The target is an ArsR family transcriptional regulator from Tistrella.

Target sequence: MTERDLTDRMDPAAGRRLAILRILIDQDGAANESVIGTNLWALQYRGLASAPDTVRADLDHLRDAGLVRTDWYRGMVMGAEITPRGRLYLRRQVPAVPGVAYPLIGD

Starting nanobody, numbered sequentially along the chain: EVQLVESGGGLVQTGGSLRLSCTASGSLSDFYAMGWYRQVPGTQYELVAGITNGGFIKYEDSVKGRFTISRDNAKNTLYLQMNSLKPEDTGMYYCAGFLIKENGFSWGQGTQVTVSS

This is the structural model for those sequences.
């Protein structure tokens, strides 16, 4: 059973938000909501789980937790960049935050 | 390449209505999001209204309750219904869409809206 499988069973939104941080790393630190949604879909977050409303709410959550910065490209397309704190979160070097899964040891 | 062509602009009195149309040369499913921007000469473009491929809609605060964005996927057309028009709504209106595959915007040529006192 993978980390994603375990996290999704307990709190799917928390697992999805951790996945967004990993997507941002894979995208050299930053991505827009369209790219994030496509990558979430490929990771089997389907239907509403990768819809624009859900991605935007997840990014707001991650921003409020200090794990990403967000901006609007021409007011229409939301973008995100992982912060230094977000990078430390992925290494378990800052405390777990509510609503974002904490990486398992051995990731 | 997907092309966007606007129509429906014109001169209207304060309190009047206009409906802008934007026809795409391809399927609207090619866009992550589409919307209407406006520019008053000497200013930056501002998003007036946007709609994502999932139907999520966003309006600029000054047009909420007066403007309605909608789309007809069968006709590959985006609409902006503008009611209760004010002189402050005067400007060049552009249709734009964010293309999924290109990861970038496609723009129309614009249609002028002029609201007289």
């Amino acid at each position: 059973m993978t980390e994603r499988d375990l996290t999704d069973r307990m709190d799917p939104a928390a697992g999805r938000r951790l996945a967004i941080l990993r997507i941002l790393i894979d995208q050299d630190g930053a991505a827009n909501e369209s790219v994030i949604g496509t990558n979430l879909w490929a990771l089997q977050y389907r239907g509403l789980a990768s819809a624009p409303d859900t991605v935007r709410a997840d990014l707001d959550h991650l921003r409020d937790a200090g794990l990403v910065r967000t901006d609007w490209y021409r007011g229409m397309v939301m973008g995100a960049e992982i912060t230094p704190r977000g990078r430390l979160y992925l290494r378990r070097q800052v405390p777990a935050v509510p609503g974002v899964a904490y990486p398992l040891i051995g990731d | 390449e997907v092309q966007l062509v606007e129509s429906g602009g014109g001169l209207v009195q304060t309190g009047g209505s206009l409906r802008l149309s934007c026809t795409a040369s391809g399927s609207l499913s090619d866009f992550y999001a589409m919307g209407w921007y406006r520019q008053v000469p000497g200013t930056q473009y501002e998003l007036v209204a946007g709609i994502t491929n999932g139907g999520f809609i966003k309006y600029e605060d000054s047009v909420k309750g007066r403007f309605t964005i909608s789309r007809d996927n069968a006709k590959n057309t985006l609409y902006l219904q503008m009611n209760s028009l004010k002189p402050e709504d005067t400007g060049m209106y552009y249709c734009a869409g964010f293309l999924i595959k290109e990861n970038g915007f496609s723009w129309g040529q614009g249609t002028q809206v002029t609201v007289s006192s």

Every structure and outcome here reflects a model's prediction of the interface rather than a laboratory measurement.

## Mutant 1: Gly54Ser

Gly54Ser, in the binder's CDR2, is predicted to be harmful. The glycine makes no steady contact with the target, and the serine mutant has no reliably placed complex, so the contacts offer no explanation. The starting design stays.

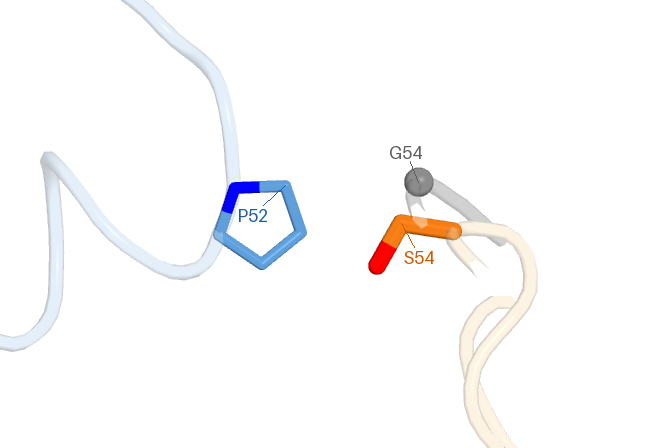
Gly54Ser near target Pro52, with the old side chain gray, the new one orange and target residues blue. Only one of the repeated predictions is pictured each time, with dashes for its possible hydrogen bonds; only those that persist from model to model count as bonds in the text.

## Mutant 2: Lys58Val + Asn103Leu

With Lys58Val + Asn103Leu, computed binding goes down sharply. Lys58 in CDR2 hydrogen-bonds to the backbone of target Gly75, and Asn103 in CDR3 to target Asn32. Hydrocarbon side chains can make neither bond, which may be why the docking becomes uncertain.

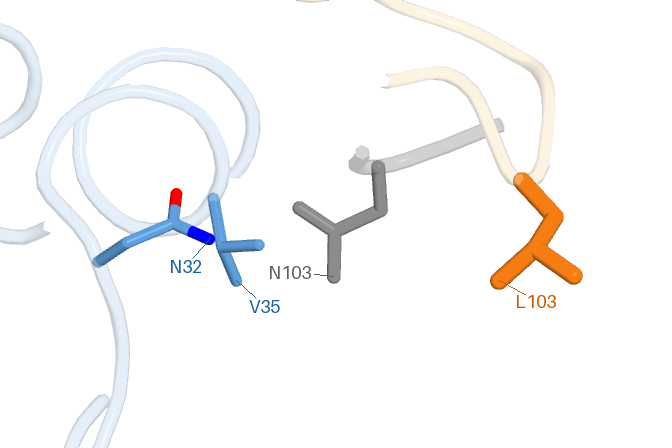
Asn103Leu, overlaid on the earlier pose, with target Asn32 and Val35.

## Mutant 3: Ser29Leu + Asn53Met

Ser29Leu + Asn53Met is predicted to bind better. Position 29 in CDR1 has no steady target contact before or after, and Met53 in CDR2 only grazes target Pro52, as the asparagine does. Methionine may suit the nonpolar proline ring, but the contacts do not account for the gain. This becomes the best design so far.

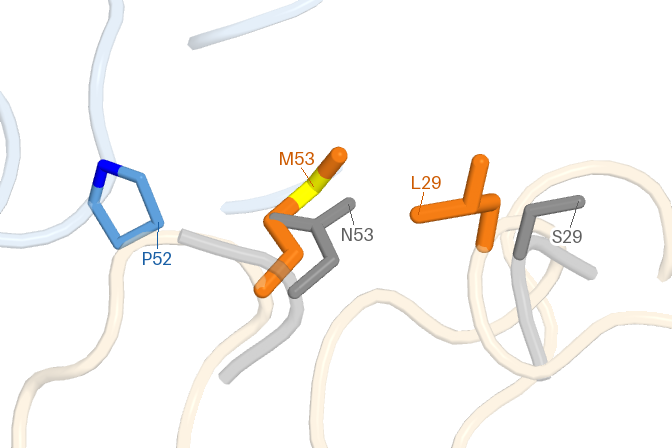
Asn53Met and Ser29Leu, with target Pro52.

## Mutant 4: Gly35Glu + Phe105Asn

Gly35Glu + Phe105Asn is expected to be a much weaker binder, with no dependable placement. Gly35 in CDR1 lies at the edge of target Met76, while Phe105 in CDR3 rests against target Tyr73, Arg74 and Met76. Adding a charge beside methionine or removing the aromatic ring could each be costly.

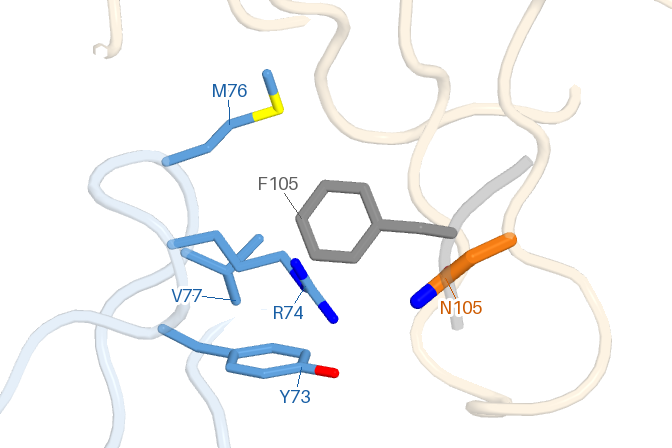
Phe105Asn, overlaid on the earlier pose, with target Tyr73, Arg74, Met76 and Val77.

## Mutant 5: Thr52Ile

Thr52Ile is predicted to be very harmful. Thr52 in CDR2 packs against target Pro52, and isoleucine keeps its branched shape while trading the hydroxyl for more hydrocarbon. The model cannot settle on a complex, and the old contact does not reveal why.

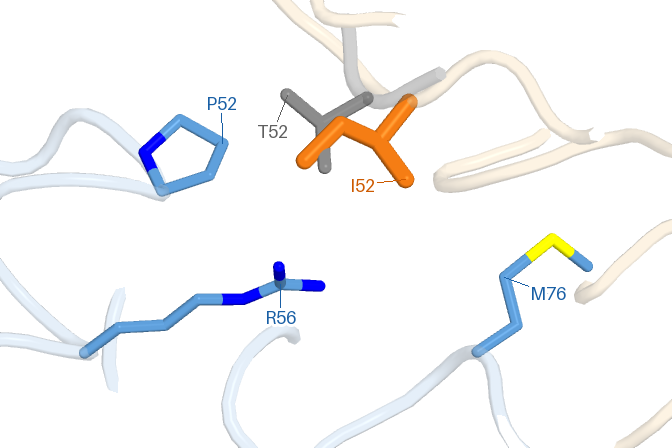
Thr52Ile with target Pro52, Arg56 and Met76.

## Mutant 6: Phe98Trp + Phe105Asn

Computed binding falls steeply for Phe98Trp + Phe105Asn, and the docking is unresolved. Phe98 in CDR3 sits against target Asn32, Ser34, Tyr73 and Val77, sharing Tyr73 with the binder's Phe105. Enlarging one ring while removing its neighbor probably disrupts their joint fit.

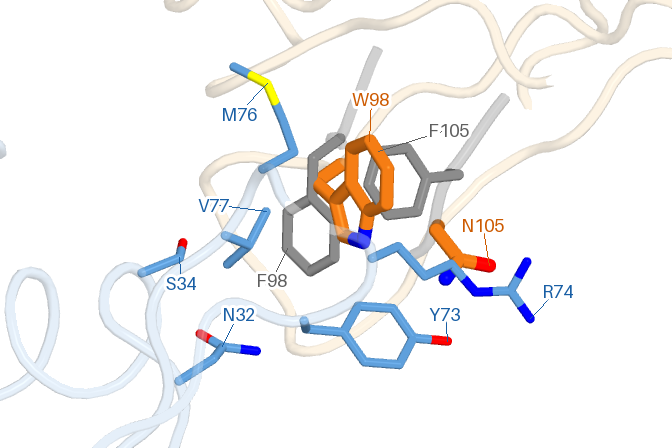
Phe98Trp and Phe105Asn with target Asn32, Ser34, Tyr73, Arg74, Met76 and Val77.

## Mutant 7: Thr52Ile + Lys58Ile

Thr52Ile + Lys58Ile is predicted to bind far worse, again without a trustworthy complex. Ile58 cannot reproduce the lysine's hydrogen bond to target Gly75. However, Thr52Ile alone is already damaging in this background, so the cost at position 58 is unclear.

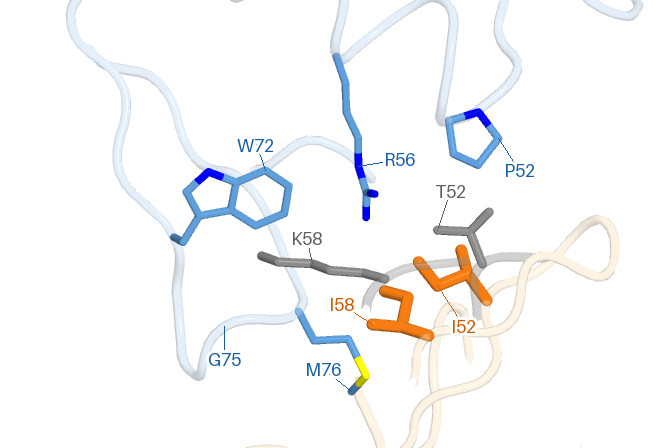
Thr52Ile and Lys58Ile with target Pro52, Arg56, Trp72, Gly75 and Met76.

## Mutant 8: Tyr32Arg + Phe105Trp

Tyr32Arg + Phe105Trp is expected to be a far weaker binder. Tyr32 in CDR1 hydrogen-bonds to target Glu33 and lies against Glu33, Ser34 and Pro52. Arginine could pair with the glutamate but lacks the ring, and Trp105 needs more room than phenylalanine. Either might explain the uncertain docking.

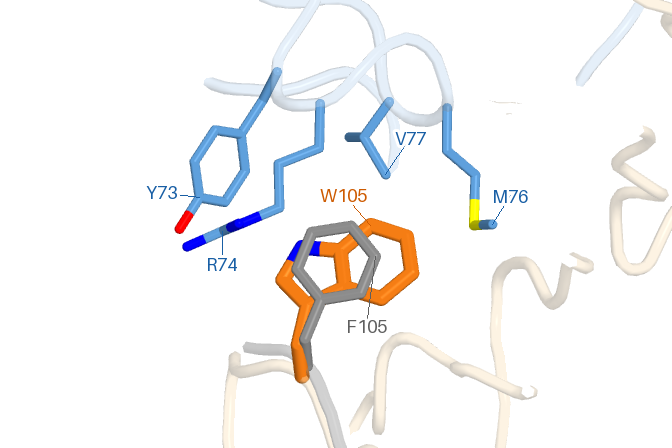
Phe105Trp, overlaid on the earlier pose, with target Tyr73, Arg74, Met76 and Val77.

## Mutant 9: Phe56Asp

With Phe56Asp, computed binding drops heavily and no reliable arrangement emerges. Phe56 in CDR2 leans on target Asp53 and Arg56. Aspartate might attract the arginine, but it gives up a broad surface and brings negative charge near the target's aspartate, likely a poor trade.

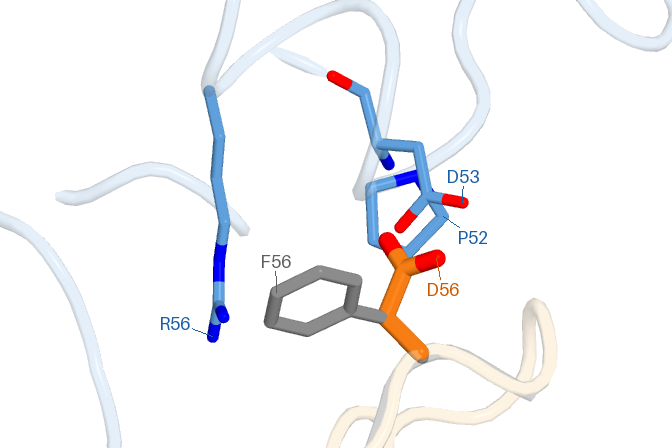
Phe56Asp, overlaid on the earlier pose, with target Pro52, Asp53 and Arg56.

## Mutant 10: Gly54Glu + Phe98Tyr

Gly54Glu + Phe98Tyr is predicted to be strongly harmful, leaving the placement in doubt. Gly54 just brushes target Pro52, so glutamate there could be repelled by the adjacent target Asp53. Tyr98 adds a hydroxyl to a ring already packed against the target. Their effects cannot be separated here.

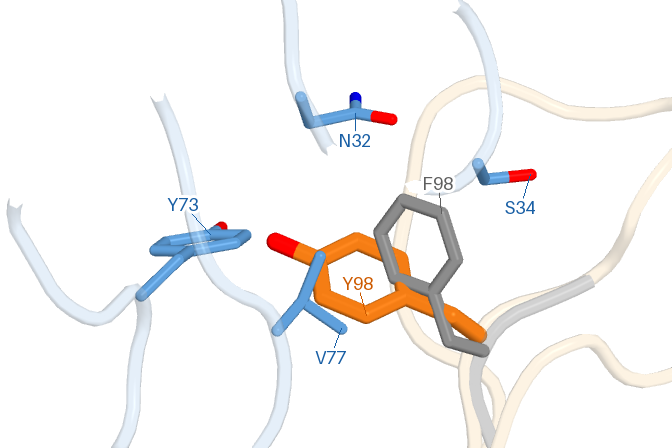
Phe98Tyr, overlaid on the earlier pose, with target Asn32, Ser34, Tyr73 and Val77.

## Mutant 11: Phe56Met + Phe105Gln

Phe56Met + Phe105Gln is predicted to bind much worse, with no clear docking. Flexible chains replace the rings that meet target Asp53 and Arg56 on one side and Tyr73, Arg74 and Met76 on the other. They may cover these surfaces less well.

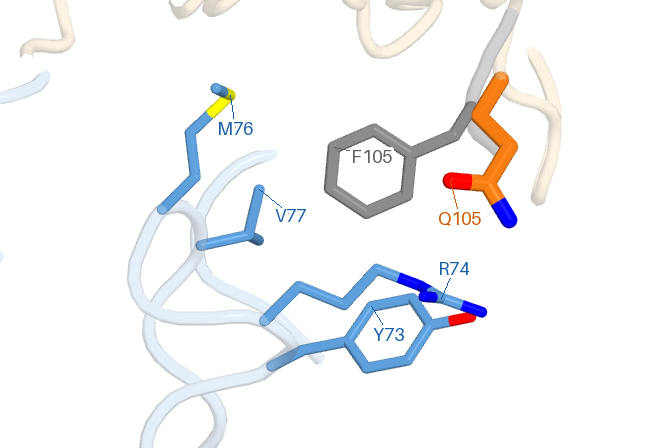
Phe105Gln, overlaid on the earlier pose, with target Tyr73, Arg74, Met76 and Val77.

## Mutant 12: Gly54Ser + Gly104Asp

With Gly54Ser + Gly104Asp, computed binding goes up greatly. Ser54 packs against target Pro52 and hydrogen-bonds to target Asp53. Asp104 in CDR3 lies against target Tyr73 and hydrogen-bonds to it, where glycine has no steady contact. Binder Lys58 gains packing on target Met76 and Tyr37 loses it, while Phe105 shifts from Met76 to Val77.

Short polar side chains seem to supply partners for previously unused target groups. Since Gly54Ser alone is unfavorable in the starting design, its value appears to depend on context. Both replacements are carried forward.

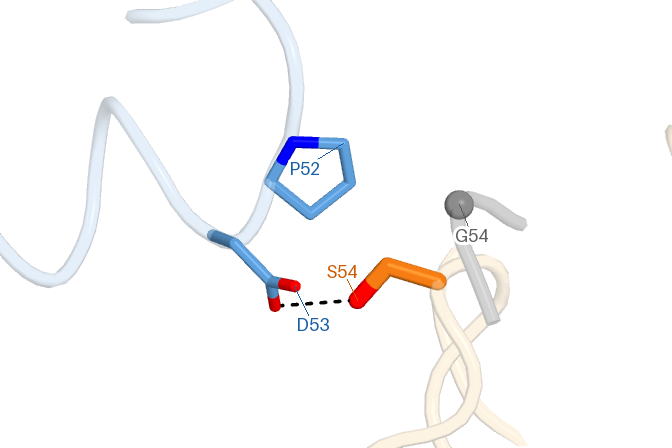
Gly54Ser with target Pro52 and Asp53.

## Mutant 13: Gly50Thr + Met53Glu

Gly50Thr + Met53Glu is expected to be a much weaker binder, and its position on the target is uncertain. Gly50 in CDR2 skims target Met76, which threonine may crowd. Met53 by now packs against target Pro52, and glutamate swaps that nonpolar surface for a charge near target Asp53.

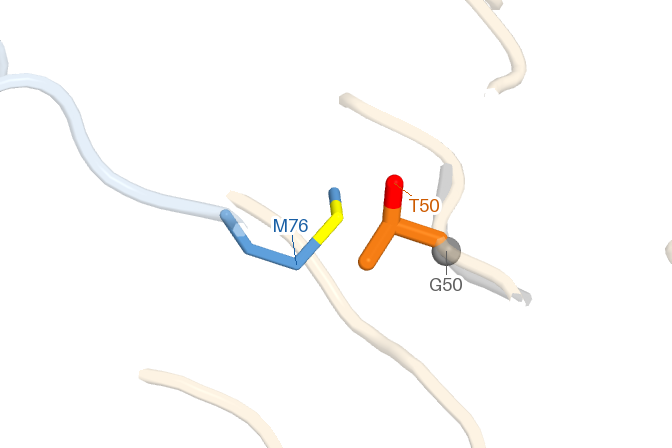
Gly50Thr, overlaid on the earlier pose, with target Met76.

## Mutant 14: Thr52Ile

Thr52Ile is now predicted to be helpful. Here the threonine only grazes target Arg56 and Met76, whereas isoleucine also lightly reaches target Pro52 and Asp53, perhaps filling spare room. Mutant 5 makes the same replacement without Ser54 and Asp104, so that pair apparently changes what position 52 accepts. Ile52 joins the best design so far.

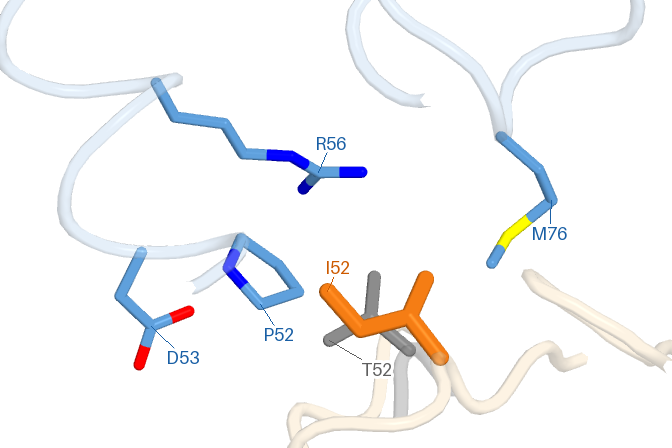
Thr52Ile with target Pro52, Asp53, Arg56 and Met76.

## Mutant 15: Phe98Tyr

Phe98Tyr is predicted to bind far worse. The ring keeps its packing on target Tyr73 and Val77 and adds a hydrogen bond to target Asn32. Binder Ile52 closes on target Pro52, but Ser54 loses its bond to target Asp53. The hydroxyl may shift the whole binder, so a new bond need not be a net gain.

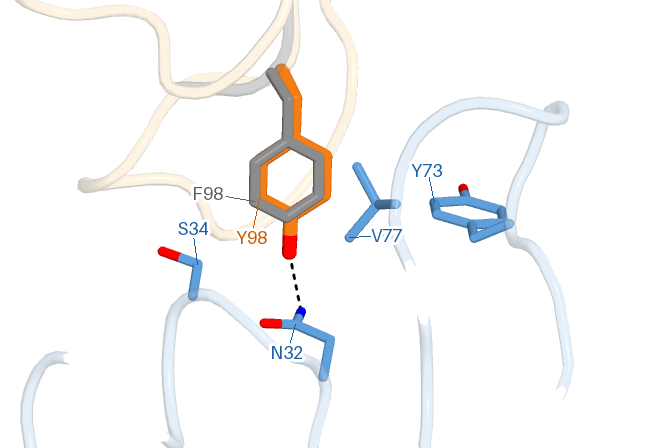
Phe98Tyr with target Asn32, Ser34, Tyr73 and Val77.

## Mutant 16: Ser54Gly + Ile100Thr

Computed binding goes down with Ser54Gly + Ile100Thr. Thr100 in CDR3 packs on and hydrogen-bonds to target Ser34, which isoleucine only brushes, and binder Ile52 gains packing on target Pro52. However, Gly54 gives up the serine's contacts with target Pro52 and Asp53, and binder Ala33 and Lys58 stop packing on target Met76. The losses seem to outweigh the gains.

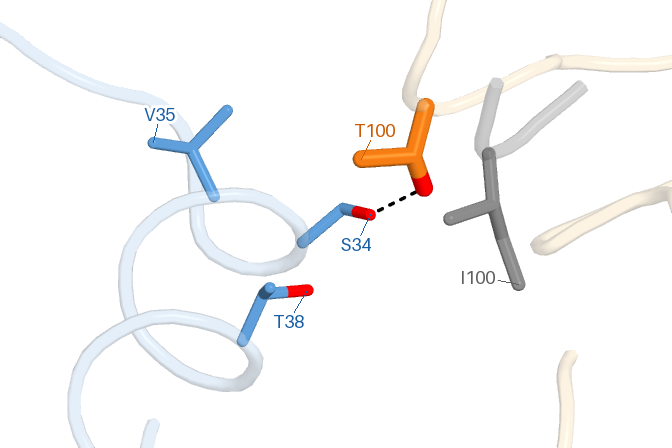
Ile100Thr with target Ser34, Val35 and Thr38.

## Mutant 17: Tyr32Glu + Phe105Met

Tyr32Glu + Phe105Met is predicted to be severely harmful, with no convincing complex. Glu32 puts negative charge where tyrosine hydrogen-bonds to target Glu33, and Met105 removes the ring from target Tyr73, Arg74 and Val77. Repulsion and lost packing could both contribute.

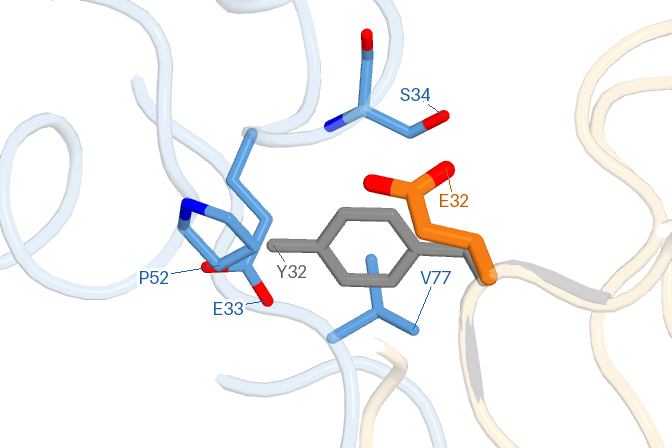
Tyr32Glu, overlaid on the earlier pose, with target Glu33, Ser34, Pro52 and Val77.

## Mutant 18: Ser54Gly + Ile100Leu

Ser54Gly + Ile100Leu is expected to be a far weaker binder. The serine's contacts disappear again, as does the packing of Ala33 and Lys58 on target Met76. Leu100 only skims target Ser34. Comparison with mutant 16 suggests that threonine's hydrogen bond there softens the loss.

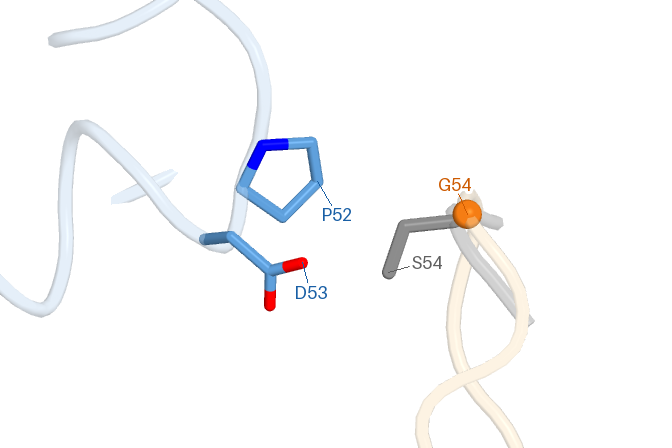
Ser54Gly with target Pro52 and Asp53.

## Mutant 19: Lys58Ile + Ile100Leu

With Lys58Ile + Ile100Leu, computed binding declines sharply. Ile58 loses the bond to target Gly75 and merely brushes target Arg56 and Met76, while Leu100 stays marginal at target Ser34. Binder Tyr37 and Phe105 gain packing on Met76, and Ile52 on Pro52, but Leu47 leaves Gly75, Met53 leaves Pro52 and Ser54 loses its bond to Asp53. The lysine may help position the whole loop.

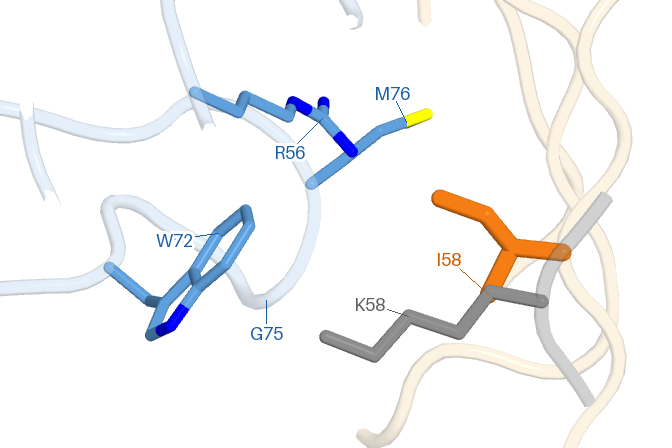
Lys58Ile with target Arg56, Trp72, Gly75 and Met76.

## What the target asks of a binder

The best design overall is mutant 14, which carries Ser29Leu + Thr52Ile + Asn53Met + Gly54Ser + Gly104Asp. It is predicted to bind far better than the start, with a confidently modelled interface.

Final sequence: EVQLVESGGGLVQTGGSLRLSCTASGSLLDFYAMGWYRQVPGTQYELVAGIIMSGFIKYEDSVKGRFTISRDNAKNTLYLQMNSLKPEDTGMYYCAGFLIKENDFSWGQGTQVTVSS

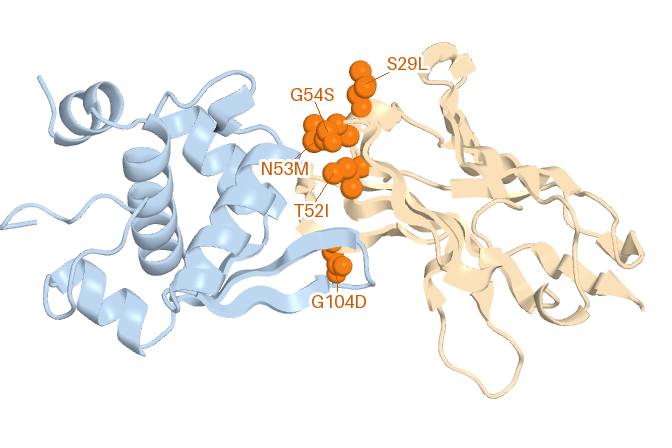
The final complex, with the target pale blue, the binder pale orange and side chains that differ from the start as orange spheres.

The predictions favor aromatic and nonpolar cover for the target's stretch from Tyr73 to Val77. Binder Phe98 and Phe105 meet Tyr73 and Val77, Tyr37 and Trp107 meet Arg74, and Ala33 and Leu47 meet Met76. Around target Pro52, they favor Tyr32 and nonpolar side chains at 52 and 53, with Ile52 helpful only once Ser54 and Asp104 are present.

Hydrogen bonds complete the modelled interface: binder Tyr32 to target Glu33, Ser54 to Asp53, Asn103 to Asn32, Asp104 to Tyr73, and Tyr37 and Lys58 to the backbones of Arg74 and Gly75.

The predictions disfavor tyrosine at 98, aspartate at 56 and, more generally, acidic side chains near target Glu33 and Asp53. Mutants that replace Tyr32, Lys58 or Phe105, or remove Ser54, also fare worse, although each carries another replacement that may share the blame.